# Nanobody variants against the N-glycosidase Npun_R5314

The target is Npun_R5314, an N-glycosidase from Nostoc punctiforme. The site consists mainly of helices carrying leucines and charged residues, together with neighboring loops and the C-terminal tail.

Target sequence: MTIYFYKVWQPYGCFSNFSPHGIHIQDTYWATVEHYYQAQKFVGSKDAAIIPLIHAAATPEEAAALGRCSTRQLRRDWDLVKTQIMREAVLKKFLTHADIREVLLKTGDELLVENSPTDSFWGCGANKAGLNHLGKTLMSVREEIRNLLSLTGIYE

Starting nanobody: QLQLVESGGGLVQAGGSMRLSCAASGTLDDYLFGWHRQAPGKQRELVAKILETLITYDDSVKGRFTISRDNTKNTVYLQMNSLKVEDTAVYYCAAVRLLGLGWQYWGQGTQVTVSS

In silico complex, binder last:
Amino acid sequence: MTIYFYKVWQPYGCFSNFSPHGIHIQDTYWATVEHYYQAQKFVGSKDAAIIPLIHAAATPEEAAALGRCSTRQLRRDWDLVKTQIMREAVLKKFLTHADIREVLLKTGDELLVENSPTDSFWGCGANKAGLNHLGKTLMSVREEIRNLLSLTGIYE
Amino acid sequence: QLQLVESGGGLVQAGGSMRLSCAASGTLDDYLFGWHRQAPGKQRELVAKILETLITYDDSVKGRFTISRDNTKNTVYLQMNSLKVEDTAVYYCAAVRLLGLGWQYWGQGTQVTVSS
Repeated sequence: MTIYFYKVWQPYGCFSNFSPHGIHIQDTYWATVEHYYQAQKFVGSKDAAIIPLIHAAATPEEAAALGRCSTRQLRRDWDLVKTQIMREAVLKKFLTHADIREVLLKTGDELLVENSPTDSFWGCGANKAGLNHLGKTLMSVREEIRNLLSLTGIYE
Repeated sequence: QLQLVESGGGLVQAGGSMRLSCAASGTLDDYLFGWHRQAPGKQRELVAKILETLITYDDSVKGRFTISRDNTKNTVYLQMNSLKVEDTAVYYCAAVRLLGLGWQYWGQGTQVTVSS
């Protein structure tokens, strides 16, 4: 069975980067994965001054709008690192919040798909032929957490 | 380089309680922590581990031991209740950075002796 998720108010909405599940990374608190992801676009760029504004955004929608502004220079390696940055943030989210971690683990081995009509990199896109990198990230994080729960896992 | 120092071990009667502490030289963030023990003549075994709110116990200690952490003191604890003679061991705190390849940092150990 395939599990589709998209909006935070829908079933499996806690899988959305917009869900209100904050994370700490290097002693900095981020209100959502989306805030962190959008801020990371500017680390080391000449437009890094936008990072505090993204961090302080009242909503993940505002954070996304700030991060998508075409007039600002992204970090030079963004396309090389963006998937890893997303995975680190998503892993931290599900390590931090036990209630949504249980939801993720209860999905078993089912395919997870971000049902985004407009995003073919992170989601499935309008024709469901997108790369679904967020769904793949969630499934990878699901497996990592299973390994961490085992006494005989990687950290044994 | 993270440094770990255990404390709180000693002698306790069966049925008693004891709390071990593991003071870390830096932030607990991004580390998996584990309490291991080595009884005389036995191999070292992991009894509990914690990463953020993710906690796992060995079956032999479930319901009796509780692992916890205090980020303000950079300390990981092992609360041991209903102690049995078979819990007698040297207890070691260990840590590994998230996505690391096995336990990387170890304390010196603290002796726990449970007498009948």

Every structure and outcome here is a computational prediction, with no experimental measurement behind it. Residues are numbered sequentially along each chain, without an antibody numbering scheme. Each variant is compared with the parent sequence, meaning the best design at that point.

## D30N and L51A

Pairing D30N in CDR1 with L51A in CDR2 is strongly favored by the calculation, and both mutations are kept. The starting nanobody cannot be placed reliably on the target, whereas Ala51 now rests against target Leu95 and Asn30 grazes target Glu88 and Lys92. The small alanine may let CDR2 approach the helix, but this variant cannot separate the two mutations.

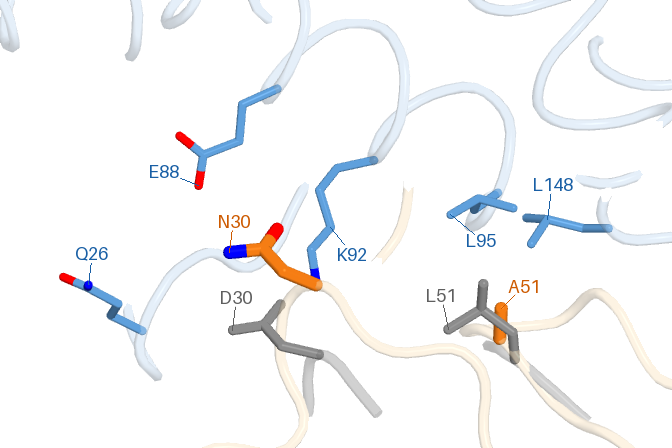
D30N and L51A, with old side chains gray, new ones orange, and target residues including Glu88, Lys92 and Leu95 blue. Only one of the repeated predictions is pictured each time, with dashes for its possible hydrogen bonds; some don't hold up in repeat predictions, and the text doesn't count them.

## L101R

L101R in CDR3 comes out slightly ahead in the prediction and joins the parent sequence. Neither side chain holds a consistent contact with the target, so the gain has no direct explanation. Elsewhere, binder Leu99 picks up target Leu91, and binder Trp103 loses a hydrogen bond to the tail.

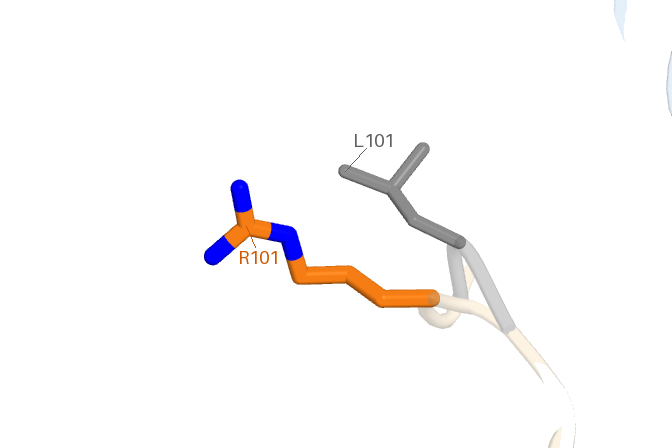
L101R, with no target residue near enough to draw.

## V96M and L99D

The CDR3 pair V96M and L99D is predicted to be probably deleterious and is dropped. Methionine packs against target Leu151, which valine only brushes. Aspartate, however, gives up the leucine's packing on target Arg87, Leu91 and Glu144, along with a backbone hydrogen bond to Glu144. Placing a carboxylate near that glutamate may cost more than the methionine returns.

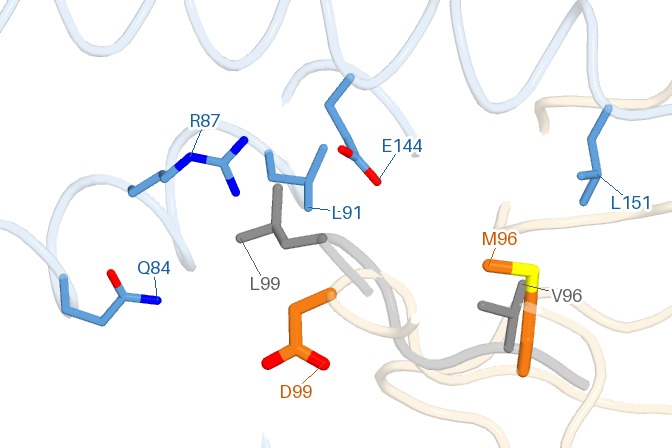
V96M and L99D with target Arg87, Leu91, Glu144 and Leu151.

## L32V

The calculation favors L32V in CDR1, and it is carried forward. Leucine lies against target Leu148, while the shorter valine meets target Tyr155 as the nanobody shifts. Binder Leu46, in the framework, moves from target Thr152 to Leu151, and binder Lys49 switches its hydrogen bond from the backbone of target Leu149 to that of Ser150. The benefit may come from this broader reseating.

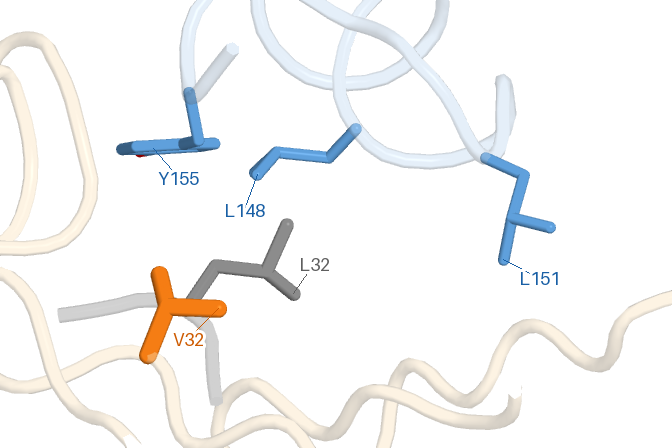
L32V with target Leu148, Leu151 and Tyr155.

## L54M

L54M in CDR2 comes out behind in the prediction, so leucine stays. Both side chains sit among target Leu95, Arg101, Leu148 and Leu149, and those unchanged partners do not explain the loss. Branched leucine may fit the space better than the more flexible methionine.

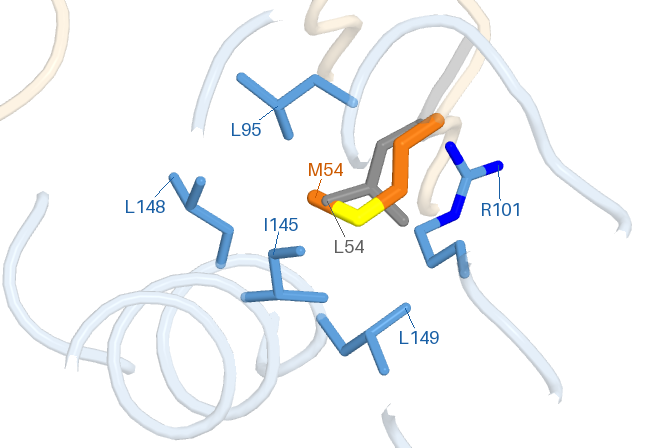
L54M among target Leu95, Arg101, Leu148 and Leu149.

## R101K

R101K is predicted to be neutral, leaving the parent sequence unchanged. The binder's arginine skims target Ile154, whereas lysine lies against target Glu156. Either positive side chain seems acceptable near this acidic end of the target.

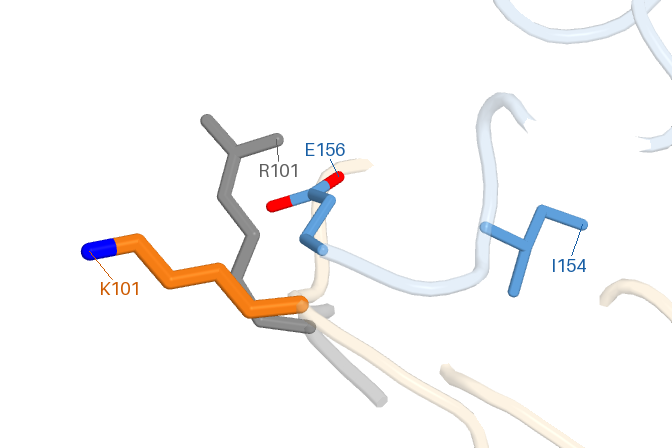
R101K beside target Ile154 and Glu156.

## E52H and R101V

Together, E52H and R101V are strongly disfavored by the calculation, and neither is kept. In the parent sequence, Glu52 of CDR2 forms a salt bridge with target Lys92 and packs against target Leu95 and Thr96, while binder Arg101 makes only a glancing contact. The variant has no reliable docked position. Two charged residues change at once, so the loss cannot be assigned to either.

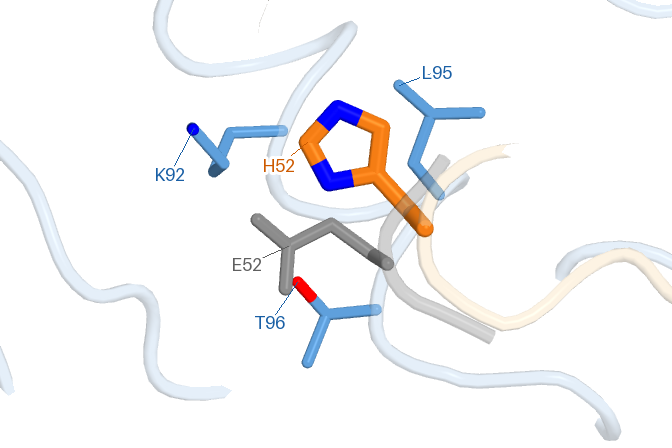
E52H with target Lys92, Leu95 and Thr96.

## W103Y

W103Y in CDR3 comes out level in the prediction and is not adopted. Tryptophan packs against target Tyr155 and hydrogen-bonds to its backbone. Tyrosine keeps the packing, makes a backbone-to-backbone bond there and also reaches target Glu156, suggesting that either aromatic ring can serve.

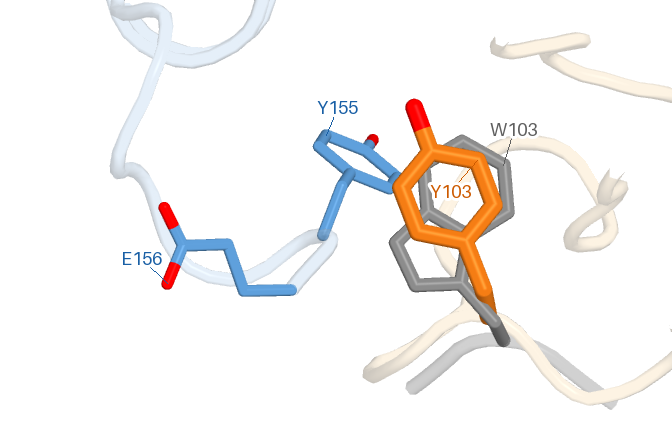
W103Y beside target Tyr155 and Glu156.

## T56D

T56D in CDR2 is predicted to be deleterious and is set aside. Threonine hydrogen-bonds to the backbone of target Leu148 and Leu149 and leans on Leu151, while aspartate retains only a faint contact with Leu149. Carbonyls exposed at the end of a helix suit a hydrogen-bond donor, which probably explains why a carboxylate cannot replace the hydroxyl.

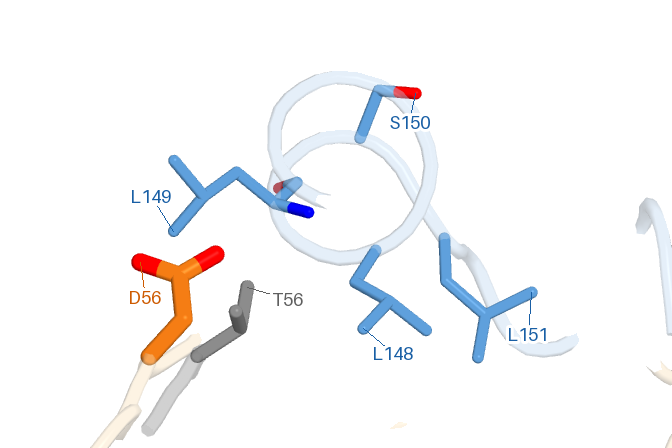
T56D with target Leu148, Leu149, Ser150 and Leu151.

## E52W

The calculation is indifferent to E52W, so glutamate remains. Tryptophan gives up the salt bridge to target Lys92, stays against Leu95 and reaches His24. The salt bridge therefore looks replaceable, at least when a large ring supplies other packing.

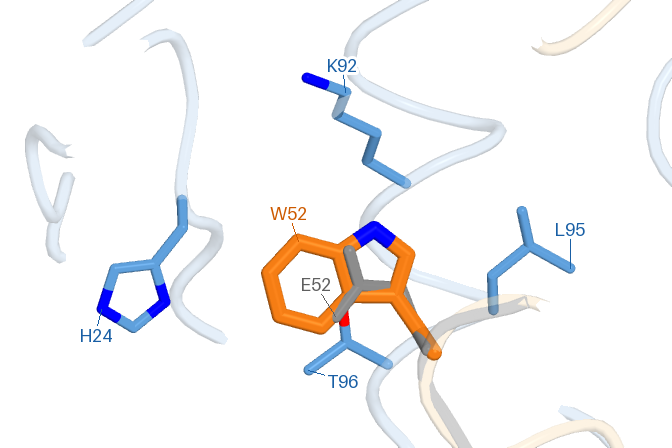
E52W with target His24, Lys92, Leu95 and Thr96.

## A51L

A51L, which restores the starting residue, falls far behind in the prediction, and alanine is retained. Leucine touches target Leu148 as well as the Leu95 that alanine contacts, but binder Asp29 loses its packing on target His24 and its hydrogen bond to target Asp27. The extra bulk plausibly disturbs how the neighboring loops sit. This single mutation also supports a role for Ala51 in the first variant's gain.

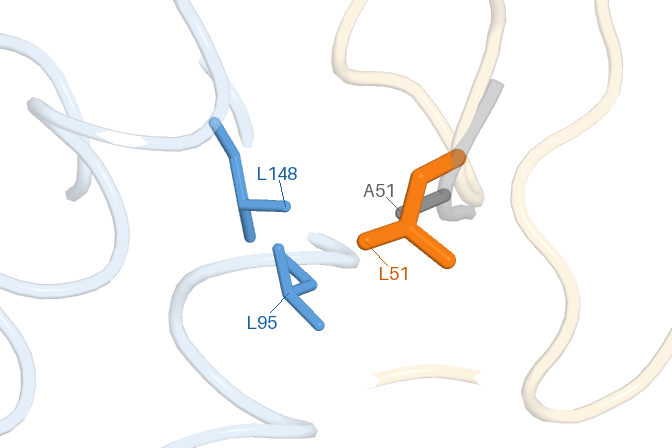
A51L beside target Leu95 and Leu148.

## L99G

L99G is slightly disfavored by the calculation and is not kept. Leucine packs against target Leu91 and Glu144, with a backbone hydrogen bond to Tyr155. Glycine offers only a backbone bond to Glu144. The leucine's nonpolar surface appears to help modestly, consistent with the earlier variant containing L99D.

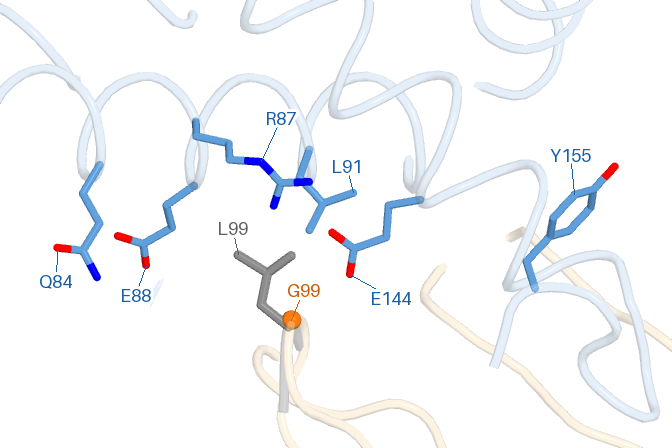
L99G with target Leu91, Glu144 and Tyr155.

## T53I

T53I in CDR2 is predicted to be strongly deleterious and is discarded. Threonine makes a backbone-to-backbone hydrogen bond with target Leu95, further bonds to the backbone of Leu95 and Thr96, and bonds to target Arg101. Isoleucine only brushes these residues. It is also beta-branched, so the missing hydroxyl and added bulk are the likely causes.

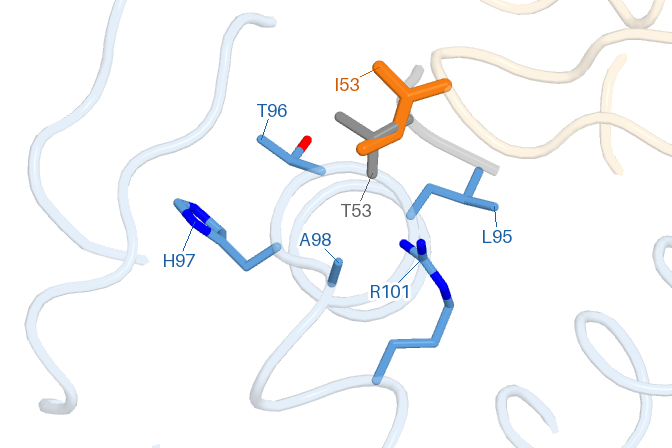
T53I with target Leu95, Thr96 and Arg101.

## T53Y and W103Y

Combining T53Y with W103Y comes out far behind in the prediction, and the parent sequence stands. The nanobody shifts, Tyr53 keeps only packing on target Thr96, and Tyr103 has no lasting contact with the tail. Since W103Y alone is neutral, T53Y is the likelier cause, perhaps because its ring holds the hydroxyl too far out to replace threonine's.

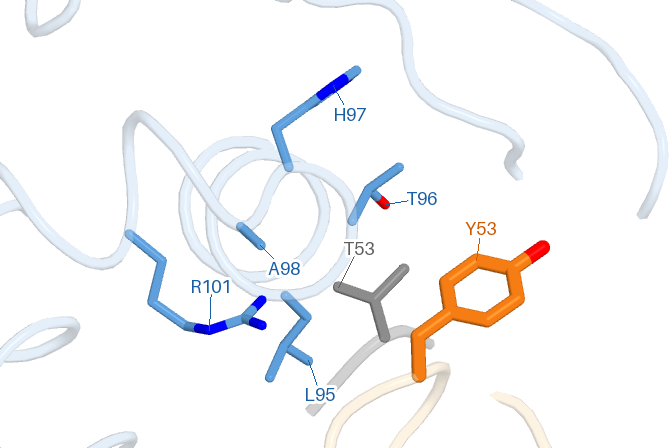
T53Y with target Leu95, Thr96 and Arg101.

## T53A

The calculation disfavors T53A, so threonine stays. Alanine preserves the backbone bond to target Leu95 and the packing on Thr96 but loses the other hydrogen bonds. The penalty is smaller than with isoleucine, suggesting that losing the hydroxyl is costly and adding bulk compounds it.

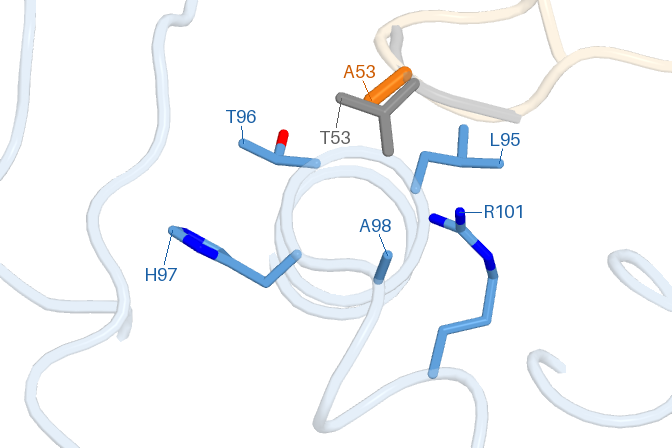
T53A with target Leu95, Thr96 and Arg101.

## G100M

G100M in CDR3 is predicted to be slightly beneficial and enters the parent sequence. Glycine grazes target Ile154 and Tyr155, and methionine only grazes Tyr155. The effect may be indirect, since binder Leu98 now packs against target Leu91 and binder Arg101 forms a salt bridge with target Glu144.

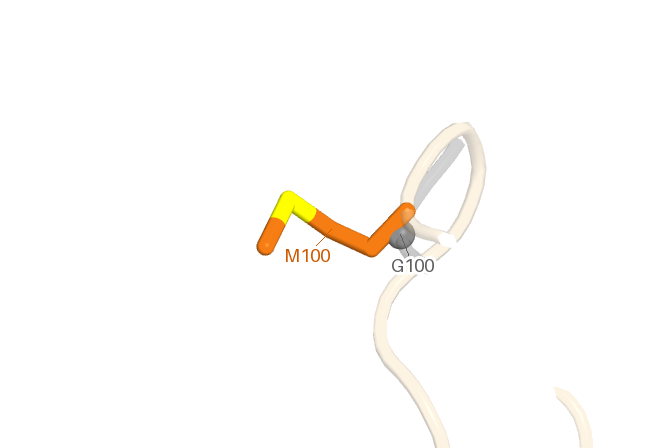
G100M, with no target residue near enough to draw.

## R101N

R101N comes out behind in the prediction, and arginine is retained. Asparagine loses the salt bridge to target Glu144 and the packing on Ile154, leaving light contacts with Gly153 and Tyr155. A preference for positive charge would fit this result and the other variants at this position.

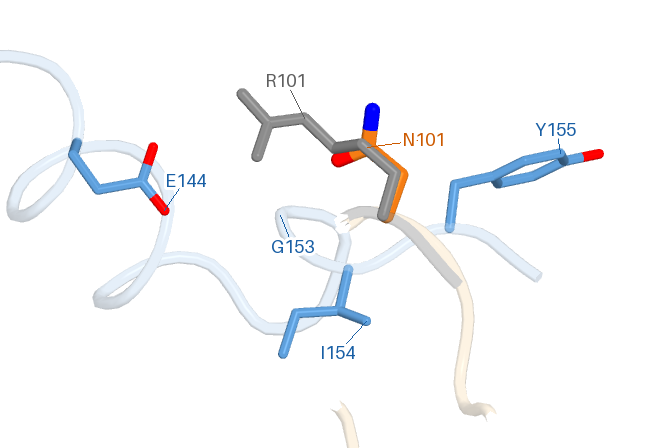
R101N with target Glu144, Gly153, Ile154 and Tyr155.

## T56S

T56S is predicted to be neutral and is not carried forward. Serine keeps the hydrogen bond to the backbone of target Leu148 and the packing on Leu149, though it loses the bond to Leu149 and the contact with Leu151. Set beside T56D, this suggests that the hydroxyl matters more than the methyl group.

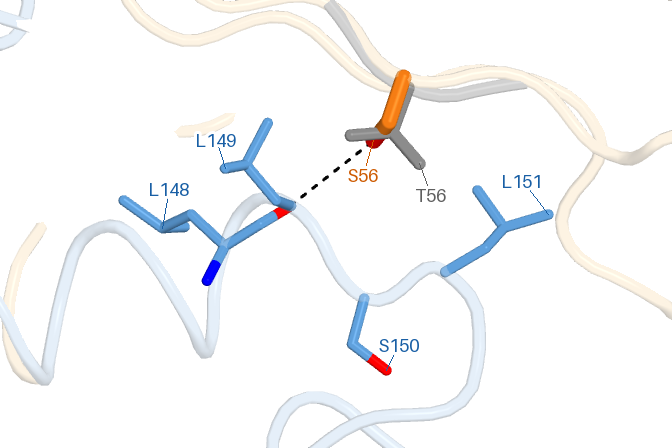
T56S with target Leu148, Leu149, Ser150 and Leu151.

## D30N, L32V, L51A, G100M and L101R together

The best design overall carries these five mutations. It comes out far ahead of the start in the prediction, with a confidently modelled interface.

Final sequence: QLQLVESGGGLVQAGGSMRLSCAASGTLDNYVFGWHRQAPGKQRELVAKIAETLITYDDSVKGRFTISRDNTKNTVYLQMNSLKVEDTAVYYCAAVRLLMRGWQYWGQGTQVTVSS

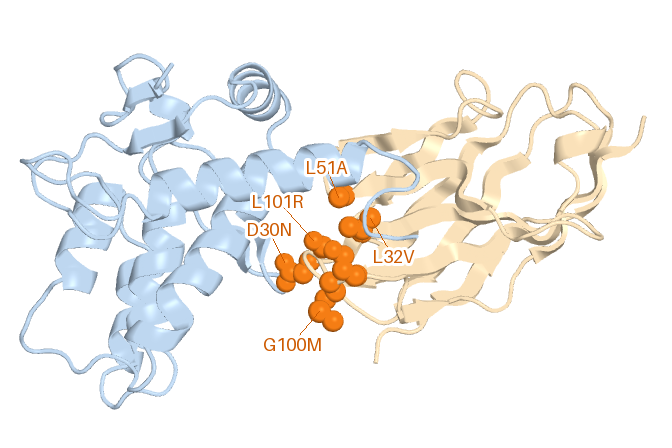
The final complex, with the target pale blue, the binder pale orange, and side chains that differ from the start as orange spheres.

## What the predictions favor at this site

CDR2 carries the core of the modelled interface, spanning target Leu95 and the helix end at Leu148 and Leu149. On the binder, the predictions favor a small alanine at 51, threonine at 53, leucine at 54 and a small hydroxyl-bearing residue at 56. Position 52 accepts either glutamate or tryptophan.

Around that core, they favor valine at binder position 32, leucine at 99 against target Leu91, and a positive side chain at 101 near target Glu144 and the tail. Methionine at binder position 100 helps slightly, and either tryptophan or tyrosine at 103 can lie against target Tyr155.

The predictions argue most strongly against added bulk at binder positions 51 and 53, and against combining E52H with R101V. They also disfavor removing the hydroxyl at 53, or placing methionine at 54, aspartate at 56 or asparagine at 101.